The target is a ribosomal L7Ae/L30e/S12e/Gadd45 family protein from a DPANN group archaeon.

Target sequence: MIFADELKNLQRASKEQNIIIGSKYIKKSLLAKEIDSVFVSKNFYHQKTSLANLLISAGVKINATEMTNFELANHCRKTFPVSIVAVKSQKQ

Starting nanobody, numbered sequentially along the chain: QVQLQESGGGLVQPGGSLRLSCAASGSDVSTNNVGWYRQAPGKQREPVAISYLRGRTEYAEPVKGRFTISRDNAQNKVYLQMNSLKPEDTAVYYCWLFDLLTFRSSWGQGTQVTVSS

Predicted starting complex, target first:
């Protein structure tokens, strides 16, 4: 489980279609500075160290949910497994 | 190999204080997310306090203002100061480290905290 406030933030972003799913699309969106935070399922495949380094360098908060990819998918309102999901930034 | 060893649990009366300590080896506290989870009998393990990079912290709502997480990067340790303890804080407390390069979680074996008259 994750903190209740962070779970509510993810659920709201999902309802507003303000999320990005998958390592490839998240990496692209980082170049545009469109990412506020990410959420990862437990046992997410860790051979993608370049994404981790980019997220850390960008100052993006990485929430380790300790959820399975099915549990995380349910909170994102998706019927397919979700291992990593980003909440998009509100533009200022 | 990441190893986490908790200490500082025990029996305390309501309103008392305890300080939990976690010694980490095989990974650096200074460059990763670290924290404390707890599990009461018959309940799911839940986050209590997490320290992120750059001084950012988060706490579970029931412990805000009473619990404080801190790091000692030089000794590679994580602490949880627990004040104003209540019976509902009774649980096994687990040290947790999330490696930001590998996205792997590591867990301690847990330390029992019991708050009872």
């Amino acid at each position: 489980m994750i903190f209740a406030d962070e779970l509510k933030n993810l659920q709201r972003a999902s309802k507003e279609q303000n999320i990005i799913i998958g390592s490839k699309y998240i990496k692209k969106s980082l170049l545009a500075k469109e990412i506020d935070s990410v959420f990862v399922s437990k046992n997410f495949y860790h051979q993608k160290t370049s994404l981790a380094n980019l997220l850390i360098s960008a100052g993006v908060k990485i929430n380790a949910t300790e959820m399975t990819n099915f549990e995380l998918a349910n909170h994102c309102r998706k019927t397919f497994p979700v291992s990593i999901v980003a909440v998009k930034s509100q533009k200022q | 190999q990441v190893q986490l060893q908790e200490s500082g649990g025990g029996l305390v009366q309501p309103g008392g204080s305890l300080r939990l300590s976690c010694a980490a080896s095989g990974s650096d506290v200074s460059t990763n997310n670290v924290g404390w989870y707890r599990q009461a009998p018959g309940k799911q393990r839940e986050p209590v306090a997490i320290s992120y990079l750059r001084g950012r912290t988060e706490y579970a709502e029931p412990v805000k203002g009473r619990f404080t997480i801190s790091r000692d990067n030089a000794q590679n340790k994580v602490y949880l100061q627990m004040n104003s303890l209540k019976p509902e804080d009774t649980a096994v407390y687990y040290c947790w480290l999330f490696d930001l390069l590998t996205f792997r979680s590591s867990w301690g074996q847990g330390t029992q905290v019991t708050v009872s008259s």

All structures here are computed, and the effect of each substitution is inferred from how a prediction model rates the interface, not from measurement.

## T31G

What happens when T31, in the nanobody's CDR1, becomes glycine?

Result: Predicted affinity is much lower, so the starting design remains the parent sequence. Neither residue makes steady contact with the target, although a salt bridge elsewhere, from binder K64 to target D5, disappears. The local contacts don't explain the drop; glycine may make the loop too flexible.

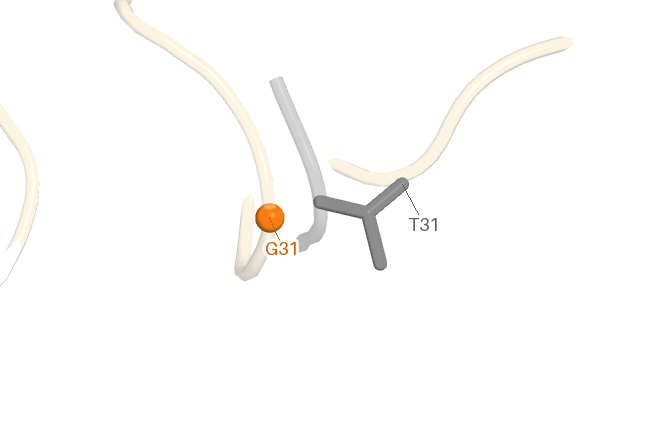
T31G, with no target residue near enough to draw; close-ups show the old side chain in gray, the new in orange and target residues in blue. Throughout, dashed lines are the polar contacts of just the one model drawn; the text counts only contacts that most of the models share.

## N33Q

How does lengthening N33 to glutamine, also in CDR1, affect the design?

Result: Computed binding goes up, and this mutant becomes the parent sequence. Glutamine keeps asparagine's hydrogen bond to the backbone of target I62 and also rests against that residue, probably thanks to its extra reach. Binder L101 and F103 gain contact with target I56 and L55, respectively, while binder W96 loses its contacts and the K64 salt bridge breaks.

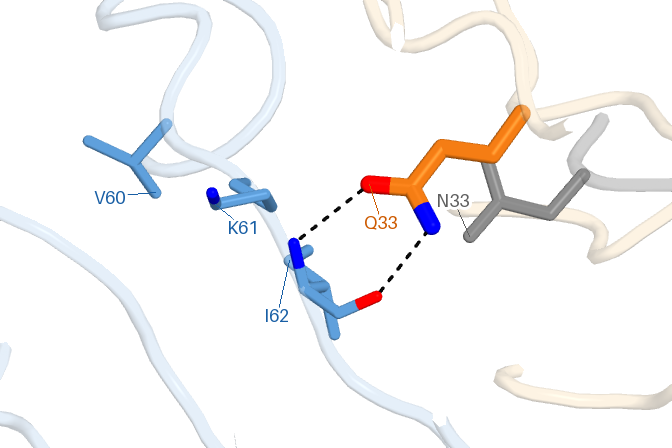
N33Q beside target V60, K61 and I62.

## L101R

What does arginine do in place of L101 in CDR3?

Result: Predicted affinity is higher, and L101R joins N33Q in the parent sequence. Leucine lies against target I56. Arginine preserves that contact and adds a hydrogen bond to target N53. Its long carbon stem and polar tip seem well suited to a helix offering both kinds of partner.

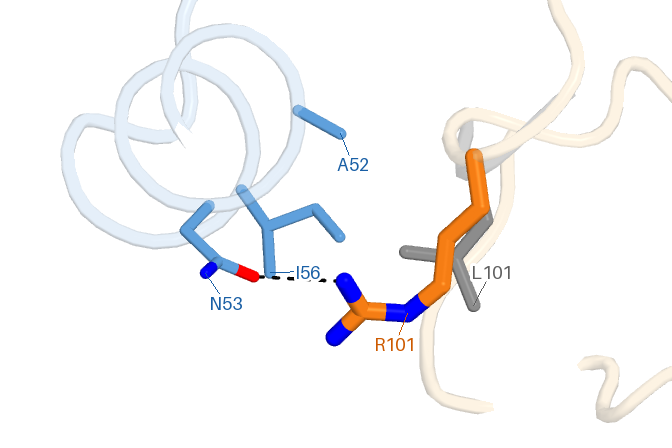
L101R with target A52, N53 and I56.

## E58K

What follows from reversing the charge at E58 in CDR2?

Result: Computed binding is about the same, and the parent sequence keeps E58. Glutamate forms a salt bridge with target K61 but sits near the like-charged target E6. Lysine pairs with target D5 and E6 but sits near K61. Both lie against target F3 and E6, so the swap appears to trade one mix of attraction and repulsion for another.

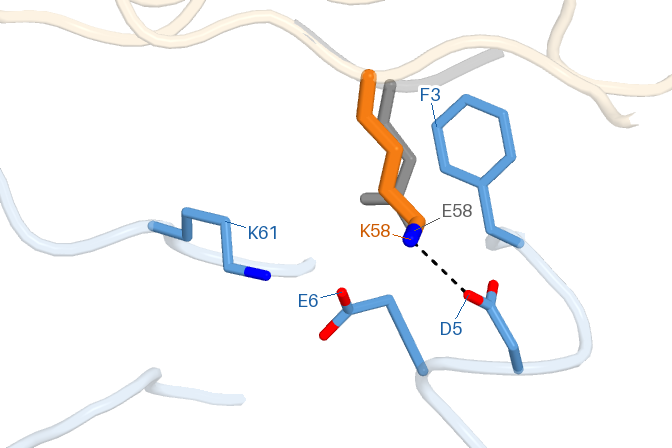
E58K among target F3, D5, E6 and K61.

## R101V

How does the short, branched valine compare with R101?

Result: Predicted affinity is lower, so R101 stays. The hydrogen bond to target N53 and the contact with I56 both go, leaving valine just grazing target H46, Q47 and A52. Since leucine and arginine both reach I56, length probably matters here.

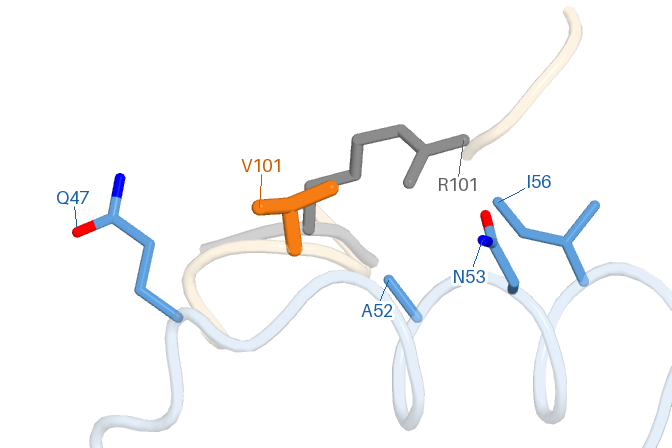
R101V near target Q47, A52, N53 and I56.

## F98N

What if F98 in CDR3 becomes asparagine?

Result: Computed binding goes down sharply, and the mutant is dropped. The phenylalanine ring covers I62 and A64 on a target strand, whereas asparagine only brushes A64. A small polar side chain likely leaves this hydrophobic patch poorly covered.

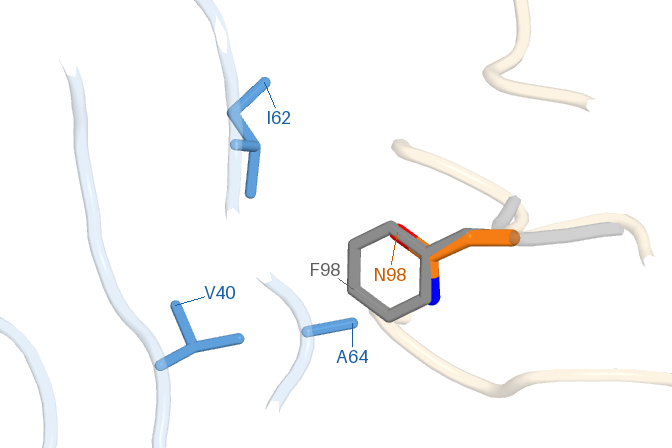
F98N facing target V40, I62 and A64.

## R56Q

What is the effect of replacing R56 in CDR2 with neutral glutamine?

Result: Predicted affinity hardly moves, and the parent sequence is unchanged. Both side chains hydrogen-bond to the backbone of target G59, and binder L53 also meets G59 in the mutant. The positive charge appears dispensable.

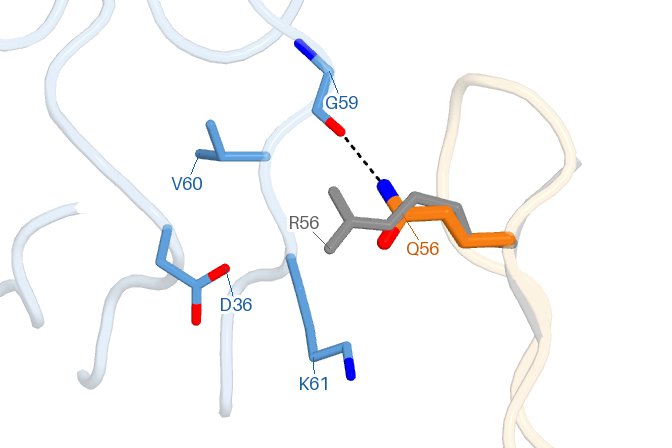
R56Q with target D36, G59, V60 and K61.

## L100V

How does the design respond when L100 in CDR3 shrinks to valine?

Result: Computed binding holds roughly level, so L100 remains. Valine touches target I56 and I62 just as leucine does. A slightly smaller hydrophobic side chain seems sufficient to span them.

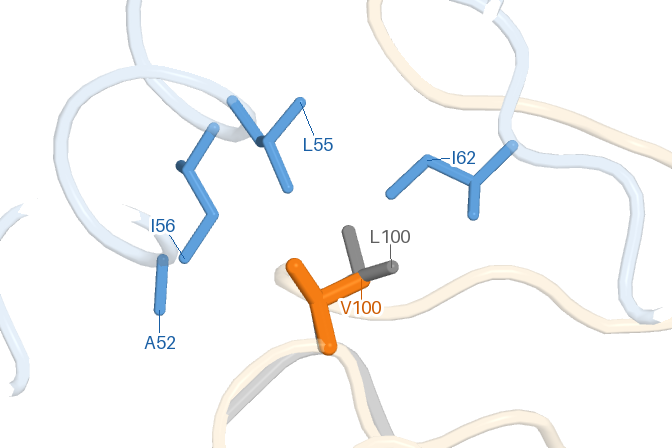
L100V among target A52, L55, I56 and I62.

## Y52H

What changes with histidine instead of Y52 in CDR2?

Result: The mutant has lower predicted affinity and is set aside. Both rings lie against target K61, so the contacts offer no clear explanation. Tyrosine's larger ring may give the lysine's carbon chain a better surface to rest on.

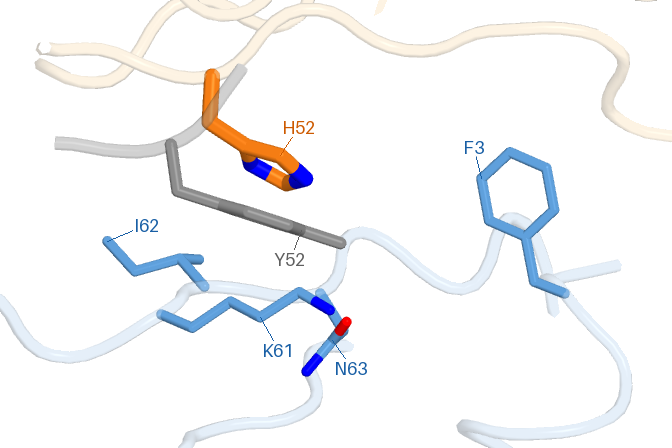
Y52H near target F3, K61, I62 and N63.

## Q33Y

How does an aromatic tyrosine fare in place of Q33?

Result: Computed binding goes down a long way, and Q33 is retained. Tyrosine still touches target I62 but loses the hydrogen bond to its backbone. Elsewhere, binder F103 gains contacts, but L53, L100 and R101 each lose one. The missing bond and the ring's bulk may both disturb the fit.

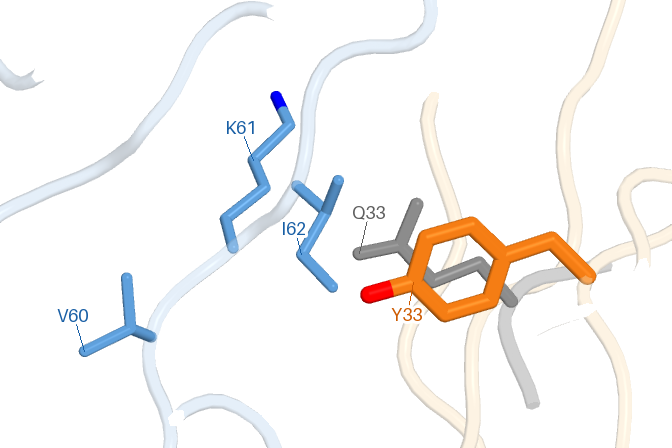
Q33Y alongside target V60, K61 and I62.

## E58F

What happens when E58 becomes phenylalanine?

Result: Predicted affinity is far lower, leaving the parent sequence as it is. The salt bridge to target K61 and the contacts with F3 and E6 vanish, and the ring merely skims target I2. Given that lysine is tolerated, this charged neighborhood seems to favor a flexible, charged side chain of either sign.

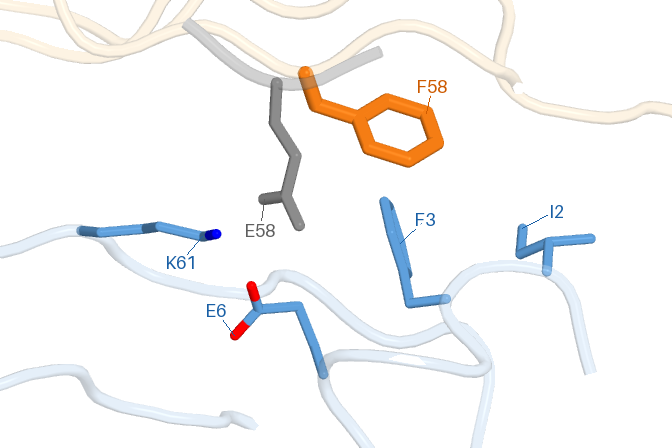
E58F with target I2, F3, E6 and K61.

## L100S

What does the small, polar serine do in place of L100?

Result: Computed binding goes down, and the substitution is not kept. Serine stays in contact with target I56 but no longer reaches I62. Leucine and valine touch both, which suggests that this position needs enough hydrophobic bulk to bridge the two.

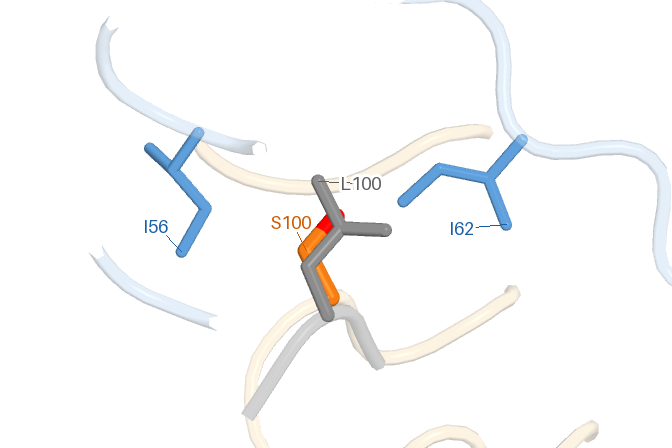
L100S beside target I56 and I62.

## Q33L

How does leucine, similar in size but nonpolar, compare with Q33?

Result: Predicted affinity is much lower, and the parent sequence keeps glutamine. The mutant cannot be placed reliably on the target, so its contacts are unknown. Leucine's side chain cannot form the hydrogen bond that asparagine and glutamine make to the backbone of target I62, a plausible cause that also fits the tyrosine result.

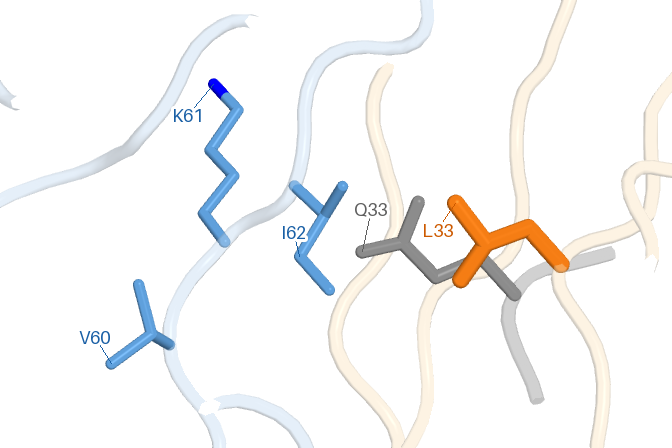
Q33L with target V60, K61 and I62.

## F98I

What if F98 is exchanged for another hydrophobic residue, isoleucine?

Result: Computed binding goes down steeply, so F98 stays. Like asparagine, isoleucine loses target I62 and makes only glancing contact with A64. A new salt bridge from binder R56 to target D36 does not compensate. Hydrophobicity alone seems insufficient without the ring's size and flat shape.

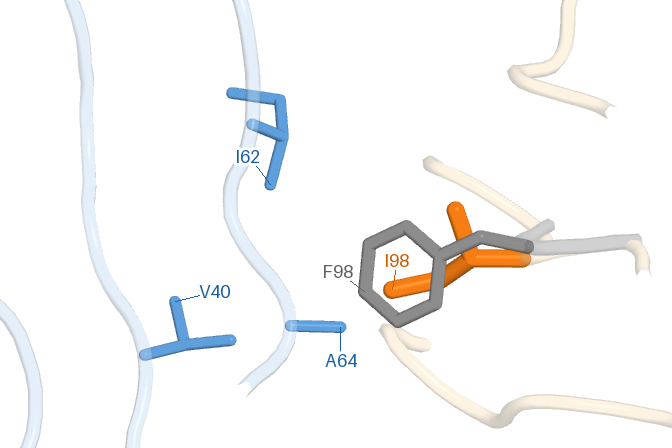
F98I opposite target V40, I62 and A64.

## R56S

What comes of trimming R56 to serine?

Result: Predicted affinity is essentially unchanged, and R56 stays in the parent sequence. Serine loses the hydrogen bond to the backbone of target G59 and has no lasting target contact. Together with R56Q, this suggests that neither the charge nor the bond contributes much.

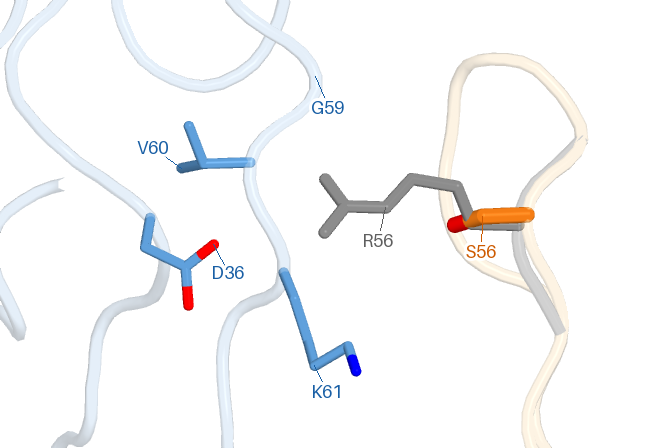
R56S near target D36, G59, V60 and K61.

## E58W

How does tryptophan behave in place of E58?

Result: Computed binding goes down heavily, and the mutant is not carried forward. Tryptophan keeps contact with target F3 but gives up E6 and the salt bridge to K61. As with phenylalanine, a bulky uncharged ring appears ill suited to this charged surface, even when it reaches F3.

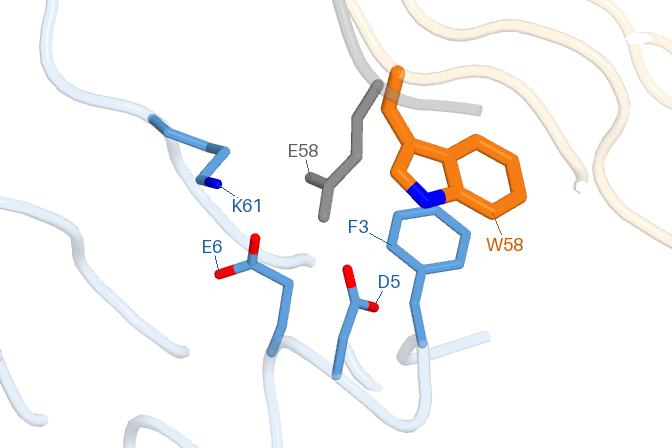
E58W among target F3, D5, E6 and K61.

## What this target wants

The best design carries N33Q and L101R. Its predicted affinity is much higher than that of the starting nanobody, and its interface is modelled with confidence.

Final sequence: QVQLQESGGGLVQPGGSLRLSCAASGSDVSTNQVGWYRQAPGKQREPVAISYLRGRTEYAEPVKGRFTISRDNAQNKVYLQMNSLKPEDTAVYYCWLFDLRTFRSSWGQGTQVTVSS

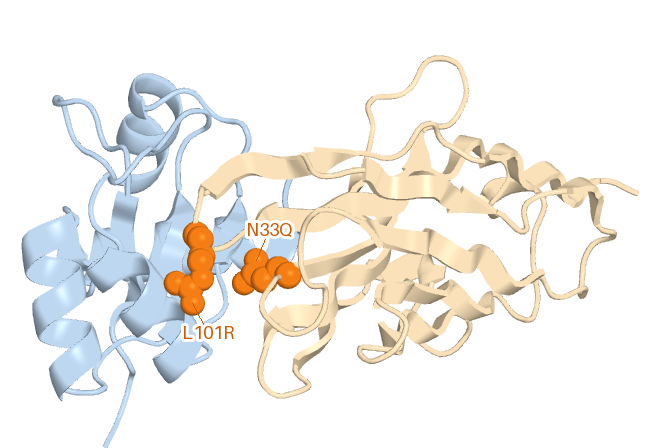
The final complex, with the target in pale blue, the binder in pale orange and the side chains changed by N33Q and L101R as orange spheres.

The predictions favor a binder that combines hydrogen bonds with hydrophobic cover around target I56, I62 and A64. Binder position 33 does best with glutamine, whose amide reaches the I62 backbone. Position 98 favors the phenylalanine ring over I62 and A64, and position 100 a leucine or valine spanning I56 and I62. At position 101, arginine is preferred, lying along I56 and bonding to N53.

In CDR2, the predictions favor tyrosine at 52 against target K61 and a flexible, charged residue at 58, while position 56 is permissive. Binder F103 against target F44, L51 and L55, and the framework contacts with target M1 to F3, also form part of the modelled interface but remain untested.

The substitutions to avoid, by these predictions, are glycine at binder position 31, tyrosine or leucine at 33, histidine at 52, aromatic rings at 58, smaller side chains at 98, serine at 100 and valine at 101.